# Designing an antibody Fv against a NIPSNAP family protein

The target is a NIPSNAP family protein from an Acidimicrobiia bacterium.

Target sequence: MAFYEYRRYQVVHGRMEELKDRFAEATIPMWKKAGIEPVAFFEPRIGDPNVLHYLLKWDDLGRREEIWEAFRVNPEWAAARKKSEENGPLLEGMTNEIWVPTDFSPMG

Starting Fv, with heavy (H:) and light (L:) chains each numbered sequentially: VH: EVQLQESGPSLVKPSQTLSLTCSVTGDSSRLDGWNWIRKFPGNKLEYMGYIYLSESTKYSPSLKSRISITRDTSKNQHYLQLNSVTSEDTATYYCASENLDFIPGLQYWGQGTTLTVSS VL: DIVMTQSHKFMSTSVGHRVSITCKASQDIGDELAWYQQKPGQSPKLLIYWASNRYTGVPDRFTGSGSGTDFTLTISNVQSEDLADYFCQQRLTPLGTFGGGTKLEIK

Structure prediction before any mutation:
């Protein structure tokens, strides 16, 4: 059964492009190497322009916990975080939910 | 906006089981970990254990044989059970949660509940 | 196991002064260190993460520094409300261990 991890980033005003650069250049490549599967990333066309929405896919939530625990302290990731945030944080906050597809969902 | 609150007994006898409840109100989607920490009379903090959404747990090695942490997602609660308590388990017990993978720290704390183990 | 040592159990200072609270790790933890403040009768509050980053709402007079094994929390222009216990925590391993705490007294 697939699980989807929804994340909502509240981005510091004016820092969205820096966040996107970190995702493209560092975060997504390192996630894929670590076994974290990104599904989609969205900016609102209408709504709060300082929010980034995205989905990750997991086959097993126990495996998710193991992978995240290792990733949080990965030295390569730590270096990328430090570089991107040398002038302050990119995020004001984030939220996290774990979703399961409904029976009628095209995405399964 | 997110609030955590501990509830349970303030006095337990030696050899009994301590049971505490942490109730979460507000937007629990901000949380990514459900933790128990205690503070001893000597001012020392001990990270007792935690549980994730998957119900995967980690426990302090010194408590591993006696501790259990569980969740009820429908009630937005998580629970601490500590078996075979002694006077050395007298402490203030806190539930706490981390907000995000990207801000490493315990950002939300309950008010704490003081438990005394005494005959 | 990673032992976190705060060598001063008590420190005393006056309003307007500068104080530095130290924390030493038994092994290299990089910058995986947090600082907490616990005022009398209150729960701990996160002050600093990643050794030097201030958490939301923390005044600029609180500064974290260090990496590897030696870490410092510096409070400049100390205020009367800074009377509290201060704890470091390593976050490199699961169930990150806390330092023994430093009680800051204001005269």

All structures and effects here come from comparing computer predictions, and none is measured.

## H:L53F, L:Y49N, L:P94A

How does this mutant compare with the starting design, our first reference? It is predicted to bind far more weakly. H:Leu53 in CDR-H2 rests against the target's Ile98, while the two light-chain positions make little or no contact. Phenylalanine may be too bulky there, but the mutant has no reliable pose in which to check.

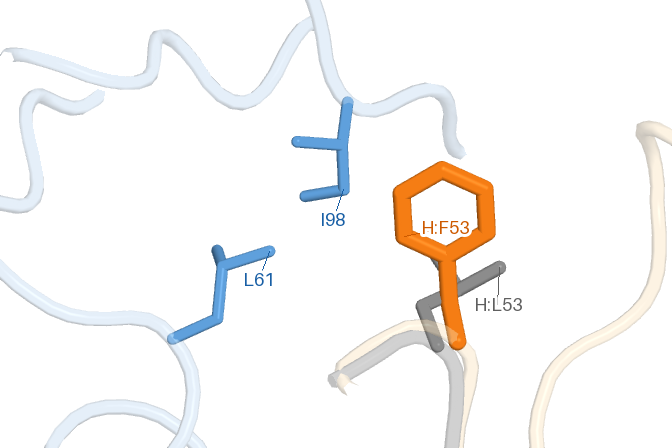
H:L53F is overlaid on the earlier pose near Leu61 and Ile98, with the old side chain gray, the new one orange and target residues blue. The close-ups each come from a single predicted structure, whose polar contacts are dashed; the description keeps to bonds found in a majority of the models.

## H:Y52H, H:L53F

What happens when two CDR-H2 neighbors change together? A much weaker binder is expected, with no dependable placement. The reference's H:Tyr52 lies against the target's Glu65 and Glu69, and histidine offers a smaller ring to cover them. H:L53F recurs, making it a suspect, though it never appears alone.

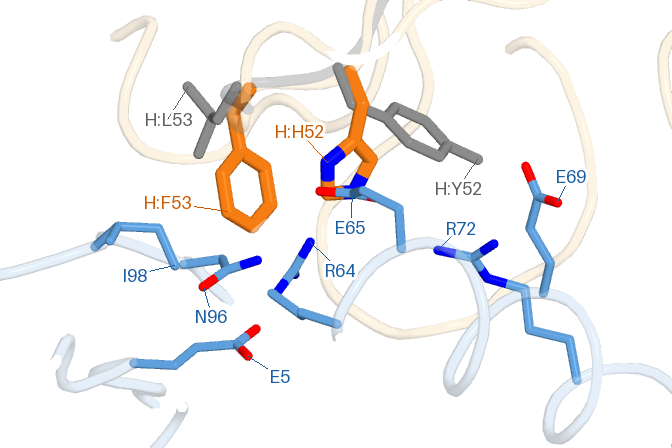
H:Y52H and H:L53F are overlaid on the earlier pose near Glu65, Glu69 and Ile98.

## H:N99R, H:L100H

Does a more polar CDR-H3 suit the target? The pair is computed to be unfavorable. H:Arg99 finds no steady partner, and H:His100 trades leucine's packing on Met94 for contact with Asn96 and a hydrogen bond to Arg64. That may not repay the loss of H:Ser29's backbone bond to Asn96 and H:Asp101's salt bridges to Arg7 and Arg72.

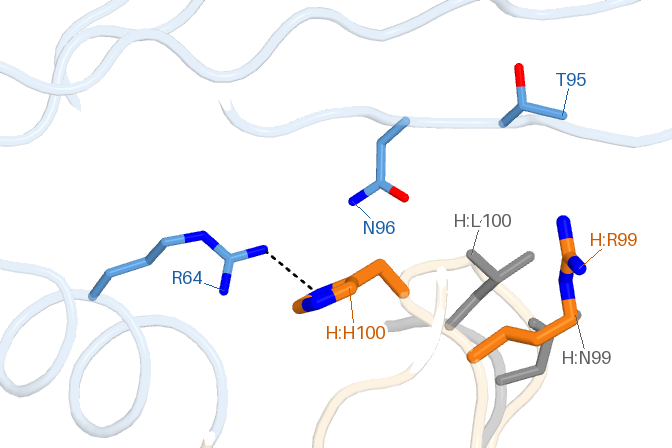
H:L100H and H:N99R appear near Arg64, Thr95 and Asn96, with the old binder overlaid on the new pose.

## H:Y52P, L:Y49L, L:P94L

What follows from adding one proline and removing another? Predicted binding is far weaker, and the model cannot place the Fv with confidence. Proline removes the aromatic ring lying on Glu65 and Glu69 and constrains the CDR-H2 backbone. Either could matter, as could the light-chain changes.

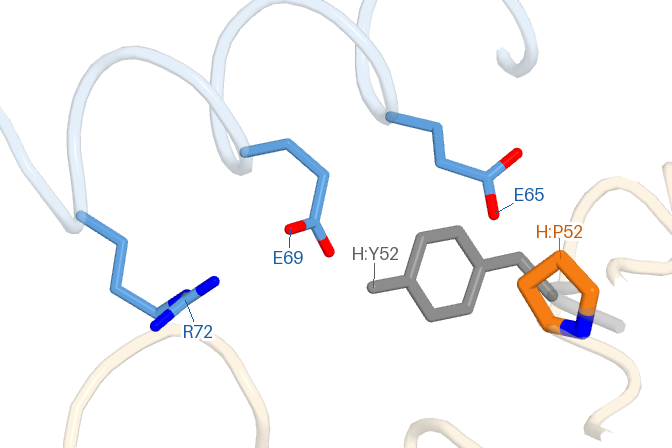
H:Y52P is shown with Glu65, Glu69 and Arg72.

## H:S54V, H:N99Y

How do larger side chains fare here? The mutant is expected to be a weaker binder. H:Val54 adds Glu65 to serine's contact with Leu61, while H:Tyr99, like asparagine, only grazes Met94. Despite new contacts elsewhere, the H:Ser29 bond to Asn96 and the H:Asp101 bridge to Arg72 disappear, which may explain the decline.

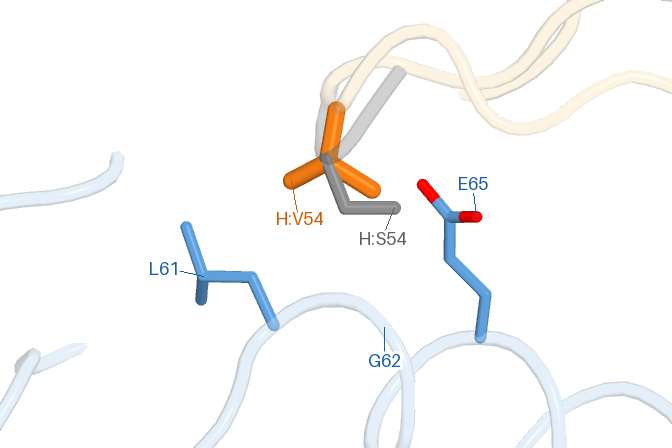
H:S54V is shown with Leu61, Gly62 and Glu65.

## H:S29N, H:F102L, L:L92E

What is the net effect of changes in three loops? It is computed to be unfavorable. H:Asn29 keeps the backbone bond to Asn96. H:Leu102 retains phenylalanine's contacts with Leu91 and Met94 and adds Tyr9, Gly93 and a backbone bond to Arg81. These gains do not explain the result. One possible cost is that charged L:Glu92 gives up most of leucine's nonpolar packing on Val73.

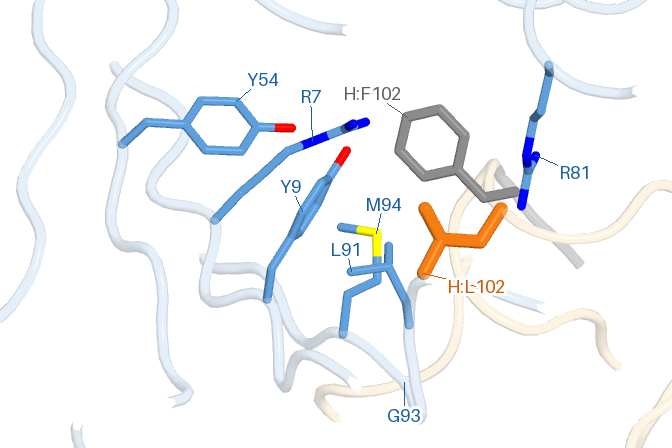
H:F102L is shown with Tyr9, Arg81, Leu91, Gly93 and Met94.

## L:E32V, L:W50T

What do smaller side chains in CDR-L1 and CDR-L2 do? Predicted binding is about the same, and the reference stays. L:Val32 loses glutamate's contact with Val73, and L:Thr50 only brushes Arg81, where tryptophan packs. Either those contacts are worth little, or a new hydrogen bond from H:Asn99 to Asn96 compensates.

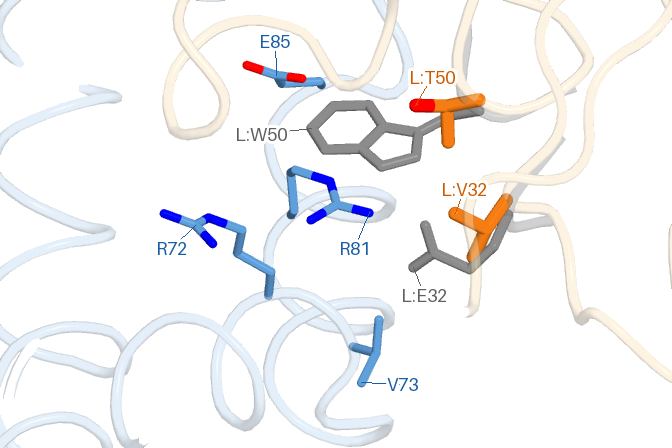
L:E32V and L:W50T are shown with Val73 and Arg81.

## H:D32H, H:L100V, H:D101A, L:L92F

What comes of replacing two aspartates and two leucines? The mutant is predicted to bind much more weakly and has no trustworthy pose. It removes the groups that bridge H:Asp32 to Arg72 and H:Asp101 to Arg7 and Arg72, and reshapes the side chains touching Met94 and Val73. The four effects cannot be separated.

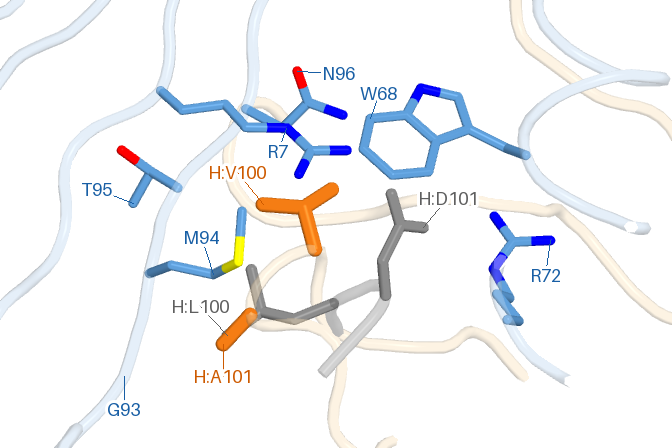
H:D101A and H:L100V are overlaid on the earlier pose near Arg7, Trp68, Arg72 and Met94.

## H:R30I, H:N99Q, H:D101V, H:F102W

How does this remodeling of CDR-H1 and CDR-H3 fare? It is predicted to bind more tightly and becomes the reference. H:Val101 gives up aspartate's salt bridges but packs against Arg7, Trp68 and Met94, and no longer puts a negative charge beside Glu5. H:Trp102 extends the Leu91 and Met94 contact to Gly93, and H:Gln99 hydrogen-bonds to Asn96. H:Ile30, like arginine, makes only glancing contact.

The pose also shifts, breaking H:Ser29's bond to Asn96 and letting H:Leu53 and H:Ser54 hydrogen-bond to Glu65. No single change can take the credit, but the salt bridges at H:101 appear dispensable.

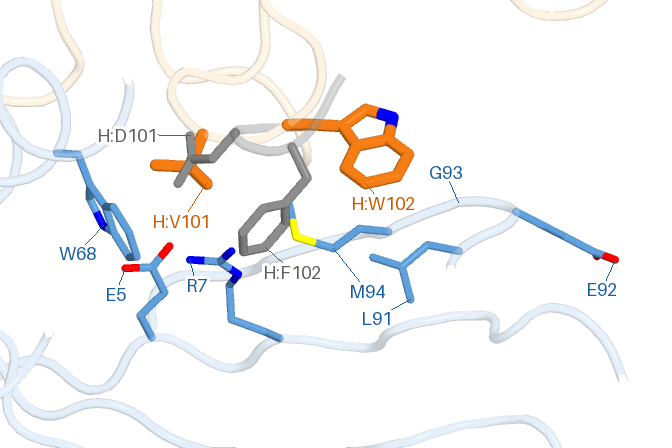
H:D101V and H:F102W are shown with Glu5, Arg7, Trp68, Leu91, Gly93 and Met94.

## H:S29Q, H:Y52F, H:S54L, H:S56R

Is it worth exchanging four hydroxyl-bearing residues? The exchange is computed to be unfavorable. H:Arg56 gains salt bridges to Glu65 and Glu69, and H:Gln29 reaches Thr95. However, H:Phe52 loses tyrosine's hydrogen bond to Glu69, and H:Leu54 loses serine's side-chain bond to Glu65. The pose moves, and L:Asp31 parts from Arg81. Hydroxyls may serve these glutamates better than packing alone.

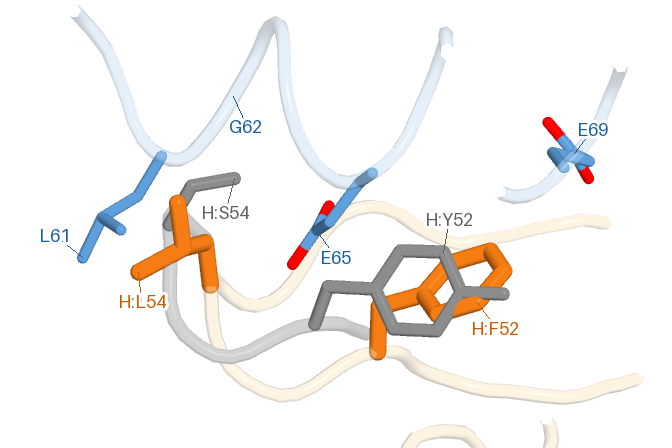
H:S54L and H:Y52F are shown with Leu61, Glu65 and Glu69.

## H:L100T, H:V101L, L:R91N, L:L92K

What happens when both CDR3 loops change? A far weaker binder is expected. H:Thr100 gains a backbone bond to Arg7 but loses leucine's packing on Glu65 and Trp68, and H:Leu101 loses Met94. L:Asn91 keeps the backbone bond to Arg72 without arginine's like charge, but L:Lys92 brings another positive charge nearby and only skims Val73. Poorer packing and a lost H:Tyr50 bond to Glu69 plausibly contribute.

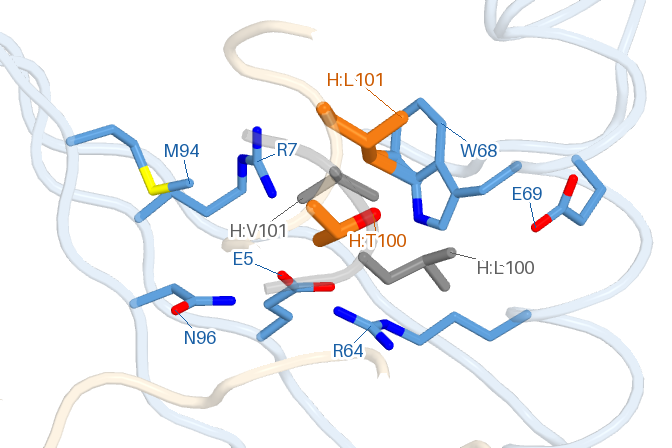
H:V101L and H:L100T are shown with Arg7, Trp68 and Met94.

## H:D32Y, L:R91L, L:L92I

How does a more hydrophobic trio compare? It is computed to be strongly unfavorable, with no credible pose. In the current reference H:Asp32 forms a salt bridge with Arg64, which tyrosine cannot replace. The CDR-L3 changes may also disturb contacts with Arg72 and Val73.

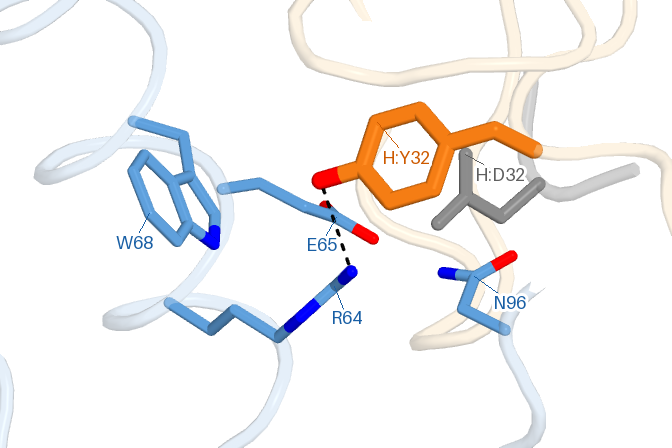
H:D32Y is shown with Arg64, Glu65, Trp68 and Asn96.

## H:E98D, L:E32Q, L:N53Y

What do two conservative changes and a new tyrosine do? The mutant is expected to be a stronger binder and takes over as the reference. Asparagine at L:53 hardly reaches Glu85, whereas tyrosine both packs against it and hydrogen-bonds to it. L:Gln32 keeps the Val73 contact while shedding a charge, and neither residue at H:98 steadily touches the target. The tyrosine is a likely contributor, though it is not tested alone.

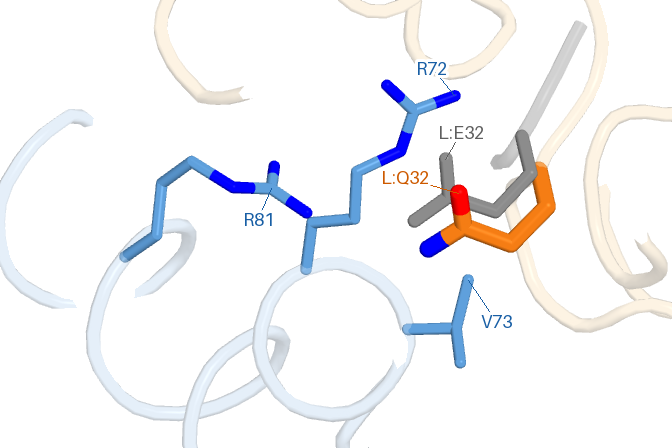
L:E32Q is shown with Arg72, Val73 and Arg81.

## H:L53H, H:S54G, L:D31N

How does the reference respond to these changes in CDR-H2 and CDR-L1? Binding is predicted to be far weaker, and the pose is uncertain. Glycine removes the hydroxyl that bonds to Glu65 and may loosen the loop, while histidine alters a neighbor whose backbone bonds to the same glutamate. Neutral L:Asn31 cannot keep aspartate's salt bridge to Arg81.

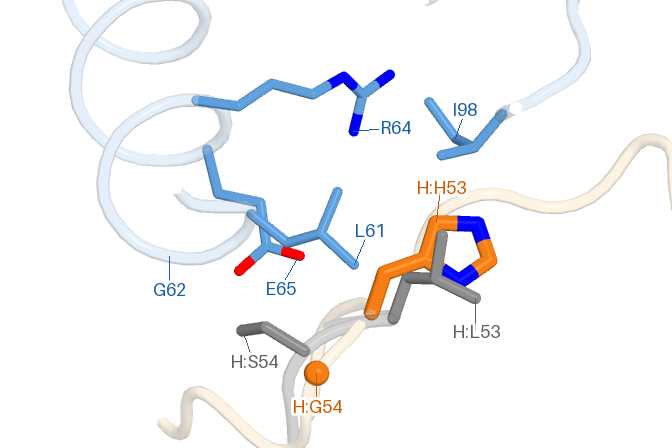
H:L53H and H:S54G are overlaid on the earlier pose near Leu61, Glu65 and Ile98.

## H:I30S, H:V101S

What if two hydrophobic residues become serines? The mutant is predicted to bind more tightly and is the new reference. H:Ser30 hydrogen-bonds to the backbone of Asn96, which isoleucine only grazes. H:Ser101 keeps valine's Trp68 contact and bonds to Arg7 through both backbone and side chain. H:Gln99 also gains a bond to the Met94 backbone. Small hydroxyl groups seem to fit these polar partners well.

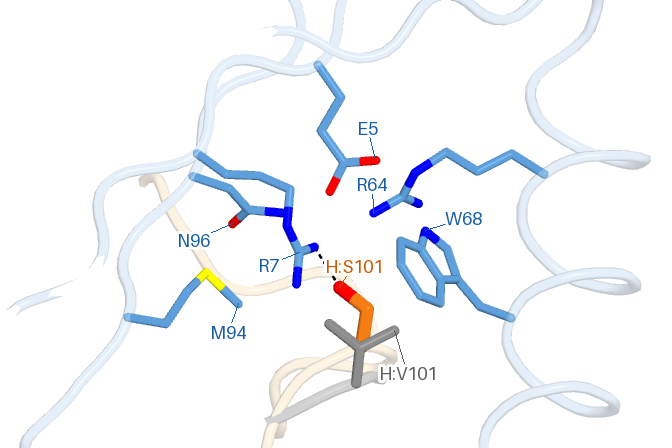
H:V101S is shown with Glu5, Arg7, Trp68 and Met94.

## H:S30T, H:D32G, H:Y52K, L:D31E

What results from mixing two mild changes with two drastic ones? A much weaker binder is expected, without a reliable pose. Glycine deletes the Arg64 salt bridge, and lysine removes the ring and hydroxyl that engage Glu65 and Glu69. H:Thr30 and L:Glu31 preserve the chemistry facing Asn96, Arg81 and Lys82, so they are less obvious suspects.

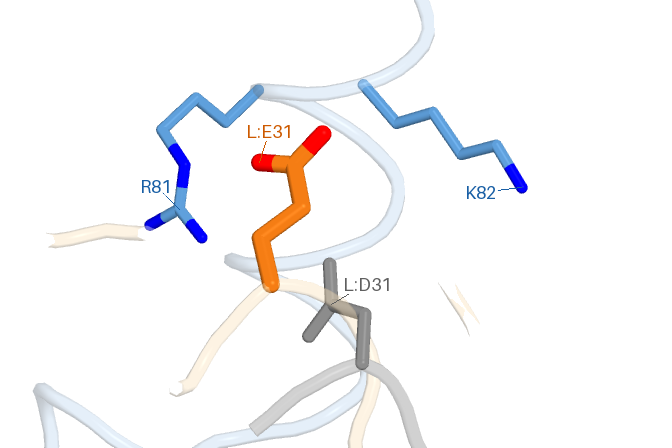
L:D31E is shown with Arg81 and Lys82.

## The resulting design

The best design carries H:R30S, H:E98D, H:N99Q, H:D101S, H:F102W, L:E32Q and L:N53Y. It is predicted to bind far more tightly than the start, with a confidently modeled interface.

Final sequence: VH: EVQLQESGPSLVKPSQTLSLTCSVTGDSSSLDGWNWIRKFPGNKLEYMGYIYLSESTKYSPSLKSRISITRDTSKNQHYLQLNSVTSEDTATYYCASDQLSWIPGLQYWGQGTTLTVSS VL: DIVMTQSHKFMSTSVGHRVSITCKASQDIGDQLAWYQQKPGQSPKLLIYWASYRYTGVPDRFTGSGSGTDFTLTISNVQSEDLADYFCQQRLTPLGTFGGGTKLEIK

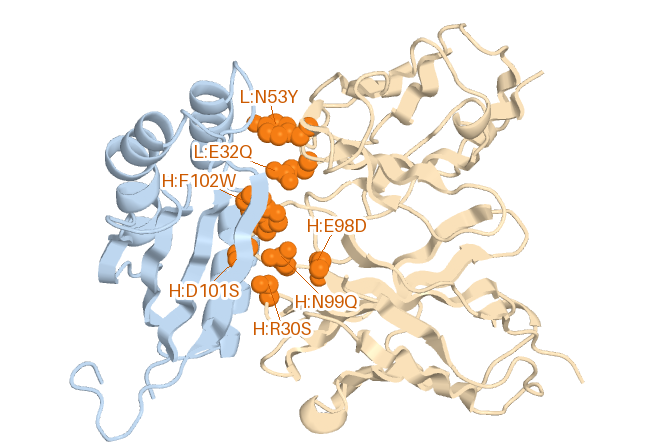
The whole complex shows the target in pale blue, the binder in pale orange and side chains that differ from the start as orange spheres.

## What this target wants

The predictions favor hydrogen bonds to the target's helical glutamates: H:Tyr50 and H:Tyr52 for Glu69, H:Ser54 and the H:Leu53 backbone for Glu65, and L:Tyr53 for Glu85. On the strands, they favor neutral polar side chains, with H:Ser30 and H:Gln99 meeting the Asn96 and Met94 backbones and H:Ser101 meeting Arg7.

Packing comes from H:Leu100 on the helix around Trp68, H:Trp102 across Leu91, Gly93 and Met94, and L:Leu92 on Val73. Aspartates at H:32 and L:31 complement Arg64 and the Arg81/Lys82 pair, respectively.

The predictions argue against replacing H:Tyr52, H:Leu53, H:Ser54, H:Leu100, L:Leu92 or those two aspartates. Every mutant that does so is computed to be unfavorable, although each carries several changes. Extra contacts or salt bridges alone are a poor guide, especially when they come at the cost of existing hydrogen bonds or packing.